The binder covered a patch of a DUF3168 domain-containing protein from Streptomycetaceae where a helix runs beside a β-strand, mixing hydrophobic and charged side chains. Every structure and effect on binding described here was predicted by computer, and none was measured.

Target sequence: MTTPVGQIPASSIPAARAYLLAQIQANTTADPASPSSELLVCLDEPGPYQPDDIISIGDVHQTYSPEATVGSGGSHWLLETYTITITVDVYRGGDDPAGVFSRARSLADLVVAVVRSDPSLGGAVDRGRPGGVTHEVRWDDEHKGRHCVIEIAIECLKTL

Starting binder: SDDFDALAYDLSDDLFDYLLRELGDDGTLKGKYELDSPNEARFRFRWDDHDERRSFEYRATADDDQVVLELVSAS

Folding the sequences together gives this model.
């Protein structure tokens, strides 16, 4: 017999996000060339504490690919696919676009390394991989400095 | 493949860094890459300042032991 309609297996998203938070915190540090800039690794958006360097494990864009439920007994119901966007945001006062990109890139490389070192994300998913990256370096005239924002898309797949 | 995916990531960073150095200081550079296939990637960049918008697109394709990077468009 089939699983009752009102029962959907629990999503893997909370476990995947918790794994990323813990591992990114463990594998990143404040910039030794600018320790007063500090570093925050957080879920979603940062709160009132906003240092110059921030890694946010944020927006989950879920795409459901329903699998055909065929056969009898024991089969998985759903293929859960989603993208976790991790945002690296580095600010430095002054006009050094290459320097601010270099720091942001080093953090993004560590994020990518976390995912590539264990694509199961600690067993939370069947497969996680970096699926795309956007970069932006801009001048902030109000604060007289540069921001580099790197968004890393982590594509995740889990059969529930 | 995983090898080309890692290469595309590195190329996107290198191209972004290159364009940052070539373009002026008072604008915004934005860039991204997309994998079209296991052996092909596109890289798109947009530069904005007060007076000017510029766009660049590159394509990397791989076969056997060779990767070809090509500037596809610029405006």
């Amino acid at each position: 017999m089939t699983t009752p309609v009102g029962q959907i297996p629990a999503s893997s998203i909370p476990a995947a996000r918790a794994y990323l938070l813990a591992q990114i915190q463990a594998n990143t540090t404040a910039d030794p060339a600018s320790p007063s800039s500090e570093l925050l690794v957080c879920l979603d958006e940062p709160g009132p504490y906003q240092p110059d360097d921030i890694i946010s494990i944020g927006d989950v864009h879920q795409t459901y690919s329903p699998e055909a439920t065929v056969g009898s007994g024991g089969s998985h119901w759903l293929l859960e696919t989603y993208t976790i966007t991790i945002t690296v945001d580095v600010y430095r006062g002054g006009d050094d676009p290459a320097g601010v990109f270099s720091r942001a890139r080093s953090l993004a490389d560590l994020v990518v390394a976390v995912v590539r070192s264990d694509p199961s994300l600690g067993g939370a998913v069947d497969r996680g991989r970096p699926g795309g990256v956007t970069h932006e370096v801009r001048w902030d005239d109000e604060h007289k400095g540069r921001h580099c924002v790197i968004e890393i898309a982590i594509e995740c797949l889990k059969t529930l | 493949s995983d090898d080309f995916d890692a290469l595309a990531y590195d190329l996107s960073d290198d191209l972004f860094d290159y364009l940052l150095r070539e373009l002026g200081d008072d604008g915004t550079l934005k860039g991204k890459y997309e994998l079209d296939s296991p052996n092909e990637a596109r890289f798109r960049f947009r530069w904005d300042d007060h007076d000017e918008r510029r766009s660049f697109e590159y394509r990397a394709t791989a076969d056997d032991d060779q990767v070809v990077l090509e500037l596809v468009s610029a405006s």

The starting binder had no reliably predicted placement. Each round mutated the parent sequence, meaning the best binder so far, and was compared with it.

## Round 1

Asparagine in place of Asp5 and glycine in place of Asp13, both in the first helix, with serine in place of loop residue Asp25, ranked far higher and became the parent sequence. Asn5 hydrogen-bonded to target Arg116 and the Pro130 backbone. Gly13 grazed target Phe101, Arg105 and His135, while Ser25 rested on target Pro97 and made a backbone hydrogen bond to Arg146. Glycine may have let the helix approach closely, though no mutation was isolated.

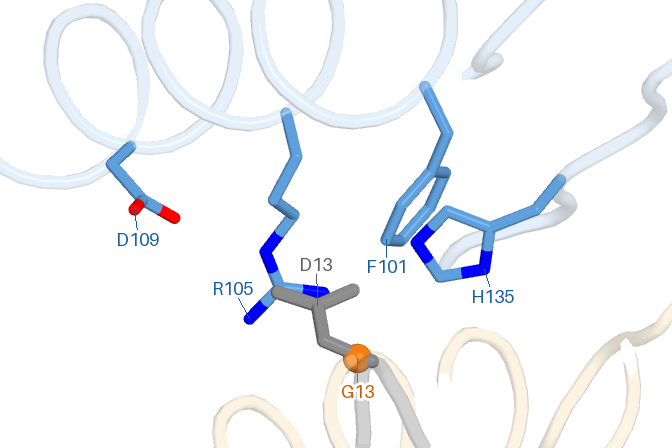
Glycine in place of Asp13 near target Phe101, Arg105, Asp109 and His135, with the old side chain gray, the new one orange and target residues blue. Here and below, any dashes link polar atoms that lie close in one sampled model; the description keeps to bonds found in a majority of the models.

## Round 2

With glutamate in place of helical Leu20 and leucine in place of Lys32 in the first strand, the modelled interface deteriorated sharply. Leu20 had covered target Pro97, Phe101 and Val137; Glu20 lost Phe101, and the binder shifted. Leu32 still met target Thr134, so the likelier cause was a charge on a hydrophobic patch.

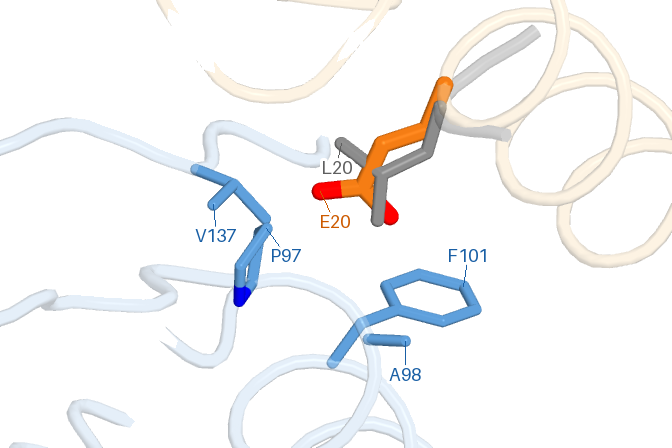
Glutamate in place of Leu20, with target Pro97, Ala98, Phe101 and Val137.

## Round 3

Aspartate in place of Ala6 and lysine in place of Gly13, both helical, ranked lower. Asp6 gained a salt bridge to target Arg116, but binder Asn5 lost its hydrogen bond there. Lys13 pressed against target Phe101 and Arg105, perhaps crowding a close approach and setting like charges together.

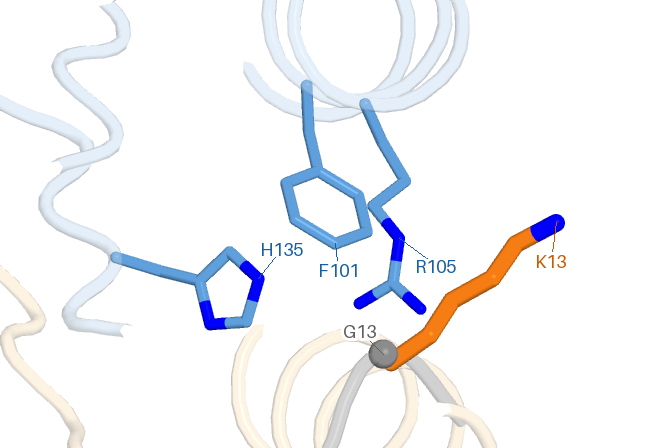
Lysine in place of Gly13, with target Phe101, Arg105 and His135.

## Round 4

Proline in place of Ser12 and methionine in place of Phe16 in the helix, with phenylalanine in place of Leu29 in the strand, were predicted to be harmful. Pro12 gave up serine's hydrogen bond to target Arg105 and may have strained the helix. Met16 kept target Phe101 and His135 but lost Glu136 and Val137. Position 29 retained its backbone pairing with target Val137.

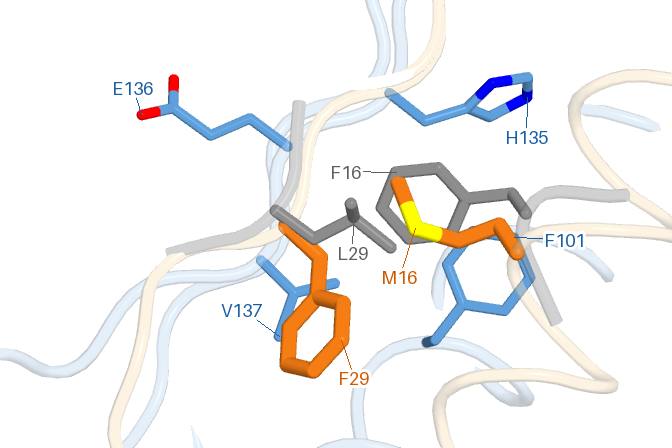
Methionine in place of Phe16 and phenylalanine in place of Leu29, with target Phe101, His135, Glu136 and Val137.

## Round 5

The modelled interface improved with methionine in place of Leu29 and threonine in place of Tyr33, both in the first strand, and this became the parent sequence. Met29 preserved the pairing with target Val137. Tyr33 had lain against target Gly132 and Val133, whereas Thr33 formed a backbone hydrogen bond with Val133, and binder Leu35 reached target Gly131. Threonine favors strands and plausibly helped extend the pairing, although methionine may also have contributed.

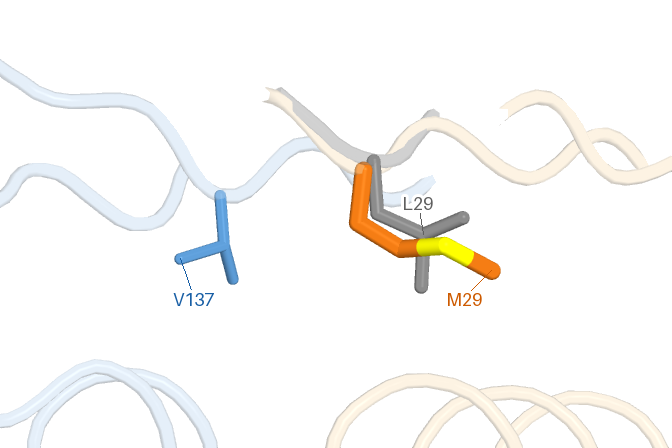
Methionine in place of Leu29, with target Val137.

## Round 6

Alanine in place of Ser12 and glutamate in place of Asp17 in the helix, plus arginine in place of Lys32 in the strand, were predicted to be neutral, leaving the parent sequence unchanged. Ala12 lost the hydrogen bond to target Arg105, but Glu17 and binder Asp14 gained salt bridges to it, possibly compensating. Arg32 stayed on target Thr134.

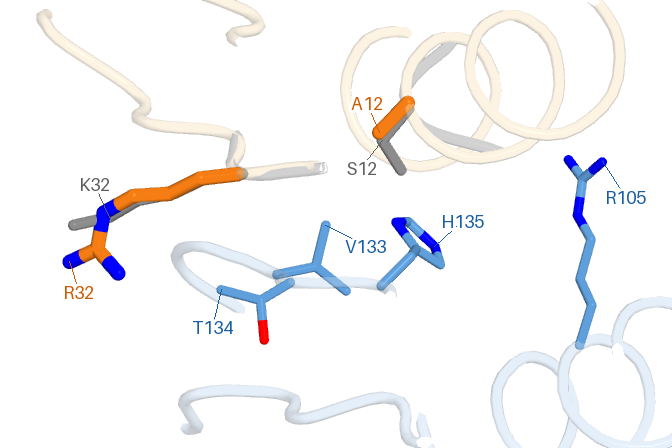
Alanine in place of Ser12 and arginine in place of Lys32, with target Arg105, Val133, Thr134 and His135.

## Round 7

Arginine in place of helical Leu20 and glutamate in place of strand residue Lys30 ranked far lower. The binder moved, and neither new residue held a stable contact. Leucine's hydrophobic packing was gone, as was lysine's contact with target Glu136, which glutamate might repel. Position 20 had now fared badly with either charge, though never mutated alone.

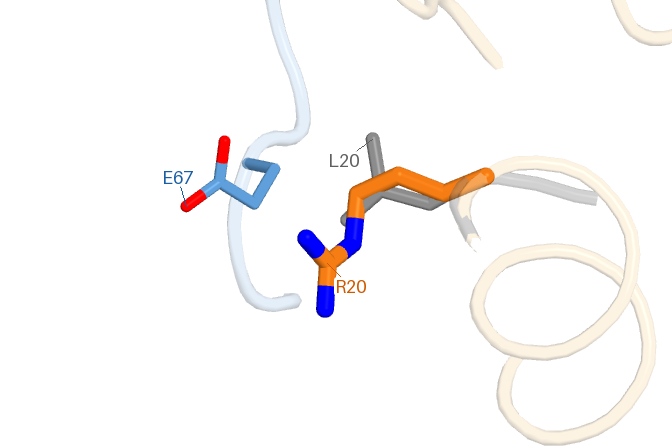
Arginine in place of Leu20, with the old binder laid onto the new pose and target Glu67 drawn.

## Round 8

Phenylalanine in place of Arg44 and valine in place of Glu57, in the second and third strands, were predicted to be harmless but were not kept. Neither position engaged the target before or after, and contacts rearranged elsewhere without net benefit.

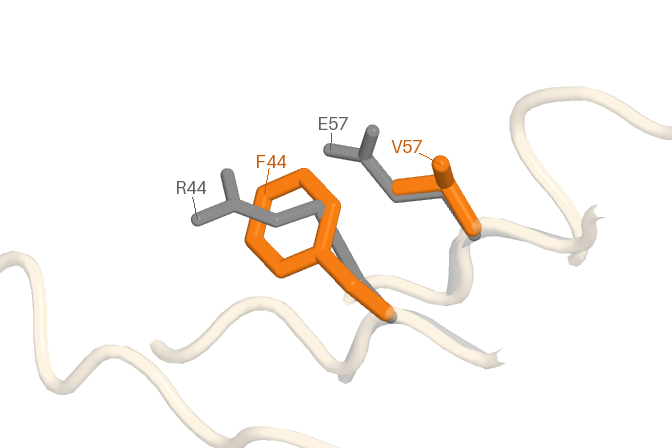
Phenylalanine in place of Arg44 and valine in place of Glu57, with no target residue close enough to draw.

## Round 9

Aspartate in place of loop residue Ser25 and phenylalanine in place of strand residue Thr33 were predicted to be deleterious. Asp25 kept serine's contacts but brought negative charge near target Asp95, although binder Asp26 no longer lay close to it. Phe33 kept the backbone bond and added packing on target Gly132 and Val133. Repulsion at position 25 or aromatic bulk at 33 could have been responsible.

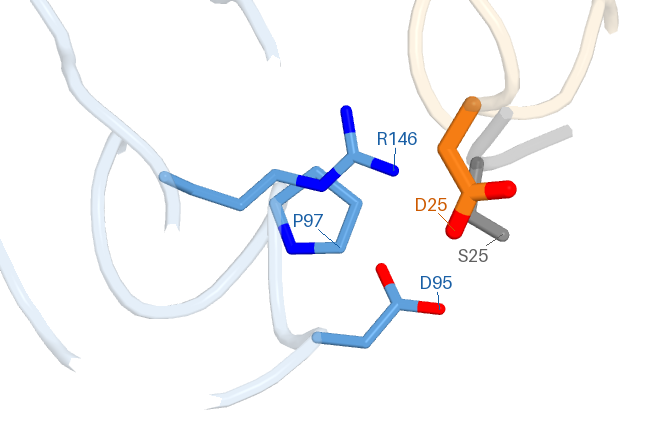
Aspartate in place of Ser25, with target Asp95, Pro97 and Arg146.

## Round 10

Tyrosine in place of helical Leu20 and valine in place of strand residue Lys32 ranked about level and were set aside. Tyr20 lost target Phe101 but still covered Pro97 and Val137, adding a hydrogen bond to Arg146. Val32 only brushed target Val133 and Thr134. An uncharged ring apparently could substitute for leucine.

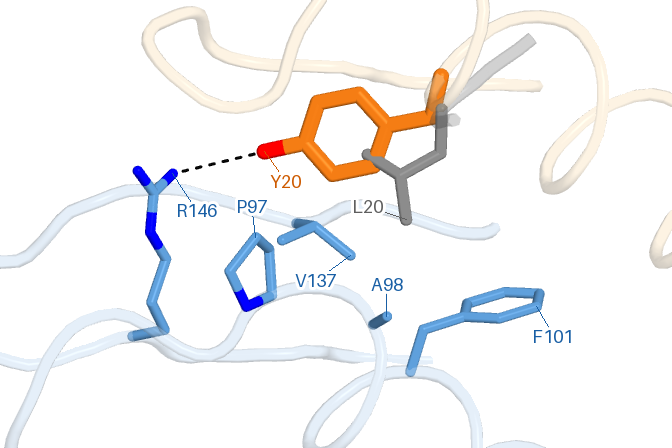
Tyrosine in place of Leu20, with target Pro97, Ala98, Phe101, Val137 and Arg146.

## Round 11

Glutamate in place of helical Ser12 and leucine in place of strand residue Gly31 were predicted to be severely damaging. No dependable binding arrangement remained. Ser12 had bonded to target Arg105 and Gly31 had paired with the target His135 backbone, so larger side chains may not have fitted there.

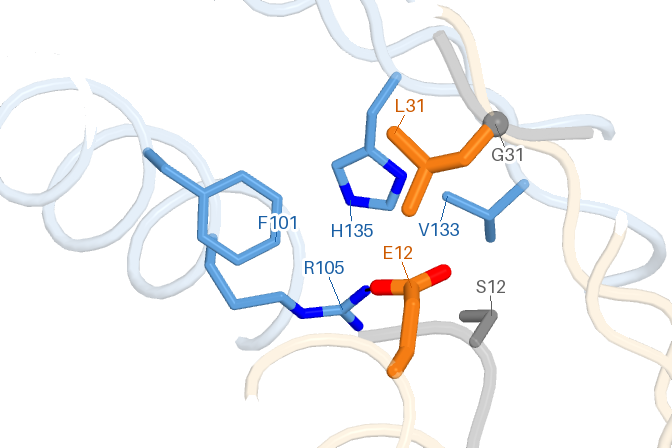
Leucine in place of Gly31 and glutamate in place of Ser12, with target Phe101, Arg105, Val133 and His135.

## Round 12

The modelled interface deteriorated with threonine in place of helical Ser12 and arginine in place of strand residue Lys30. Thr12 traded the bond to target Arg105 for packing on Val133 and His135, while Arg30 added a salt bridge to target Glu136. Since alanine had been tolerated at position 12, threonine's branching seemed a likelier problem than the lost bond.

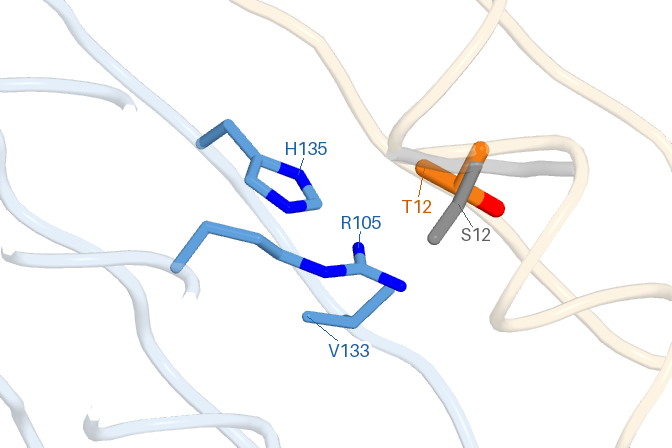
Threonine in place of Ser12, with target Arg105, Val133 and His135.

## Round 13

Glutamate in place of Asp17 and alanine in place of Arg21 in the helix, with aspartate in place of loop residue His50, were predicted to be tolerated but were not adopted. Glu17 kept the packing on target Phe101, Ala21 shed only a faint contact with target Ala98, and position 50 stayed out of the interface.

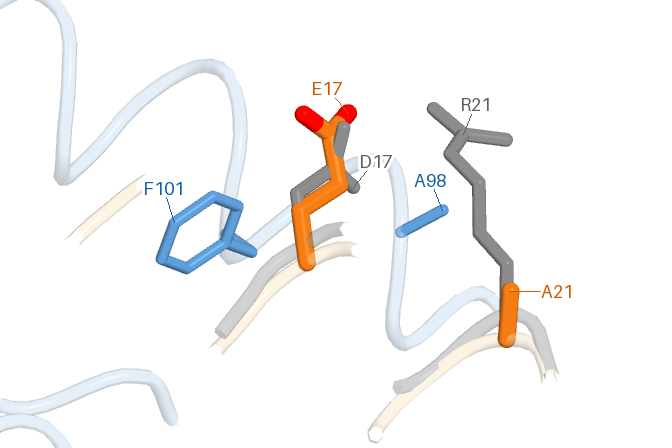
Glutamate in place of Asp17 and alanine in place of Arg21, with target Ala98 and Phe101.

## Round 14

The ranking held steady with tyrosine in place of Leu35 and glutamate in place of both Asp63 and Gln66, all in strands, so the parent sequence stood. Tyr35 lay on target Gly131 as leucine had, and the other positions remained clear of the target.

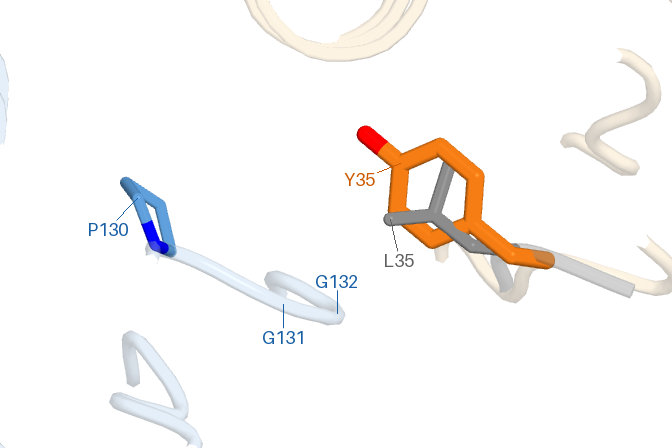
Tyrosine in place of Leu35, with target Pro130, Gly131 and Gly132.

## Round 15

Valine in place of Ala6 and aspartate in place of Phe16 in the helix, with tryptophan in place of Gly31 in the strand, ranked far lower. The binder could no longer be placed with confidence. Ala6 had only grazed target Arg116, making the loss of Phe16's broad packing and the bulk at position 31 the stronger suspects.

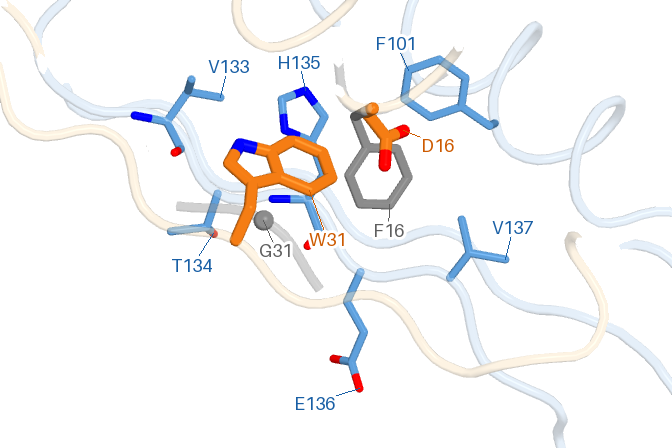
Aspartate in place of Phe16 and tryptophan in place of Gly31, laid onto the earlier pose, with target Phe101 and Val133 through Val137.

## Round 16

Isoleucine in place of Tyr9, histidine in place of Asp10 and methionine in place of Asp17, all helical, were predicted to be very harmful. Tyr9 had packed on target Arg105, Asp109, Val112 and Val133, with hydrogen bonds to Arg105, Ala108 and Asp109. Ile9 offered only packing, on target Val112, Pro130 and Val133. His10 bonded to target Arg105 and Met17 spread onto target Ala98 and Ser102, but these gains probably could not replace the tyrosine.

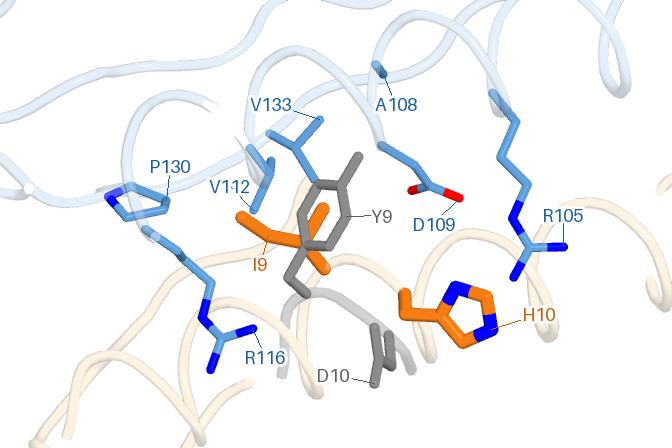
Isoleucine in place of Tyr9 and histidine in place of Asp10, with target residues including Arg105, Ala108, Asp109 and Val112.

## Round 17

With glutamine in place of Ser12 and aspartate in place of Gly13 in the helix, and tryptophan in place of Thr28 in the strand, the modelled interface deteriorated greatly. No credible placement emerged. Thr28 had rested on target Glu136 and Arg138. All three side chains grew, so crowding was plausible but could not be localized.

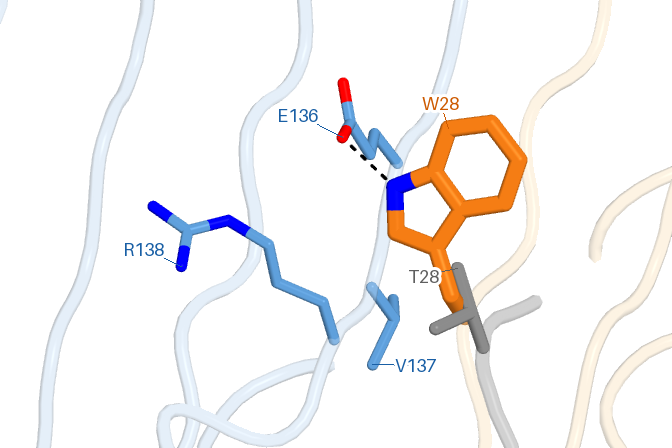
Tryptophan in place of Thr28, with target Glu136, Val137 and Arg138.

## Round 18

Glutamine in place of Asn5, tyrosine in place of Ala6 and glutamate in place of Gly13, all helical, ranked far lower. The placement again became uncertain. Asn5 had bonded to target Arg116 and Pro130, but the recurring feature was position 13, where every variant with a larger residue than glycine had ranked lower.

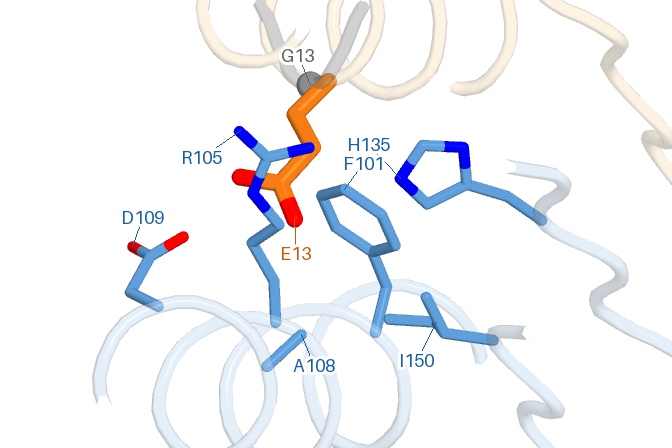
Glutamate in place of Gly13, laid onto the earlier pose, with target Phe101, Arg105, Ala108, Asp109, His135 and Ile150.

## What the predictions favored

The best design came from round 5 and carried Asn5, Gly13, Ser25, Met29 and Thr33. It ranked far above the start, with a confidently predicted interface.

Final binder: SDDFNALAYDLSGDLFDYLLRELGSDGTMKGKTELDSPNEARFRFRWDDHDERRSFEYRATADDDQVVLELVSAS

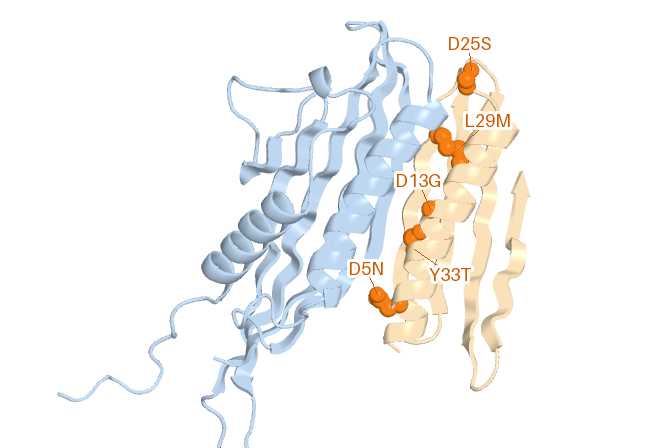
The final complex, with the target pale blue, the binder pale orange and side chains that differ from the start as orange spheres.

Because mutations came in groups, individual preferences were inferred. The predictions favored a binder strand pairing through positions 29, 31 and 33 with target Val137, His135 and Val133, with glycine at 31 and threonine at 33. In the binder helix, they favored Tyr9 for packing and hydrogen bonding near target Asp109, Phe16 across target Phe101 and the strand, and leucine or tyrosine at 20 over target Pro97 and Val137. Neutral, polar Asn5 and Ser25 suited the two ends of the patch.

They also favored serine or alanine at binder position 12 and glycine at 13. The features to avoid were bulk at 12, 13 or 31, charge at 16 or 20, loss of Tyr9, and possibly an acidic residue at 25 beside target Asp95. Extra salt bridges brought no predicted advantage in the variants that gained them.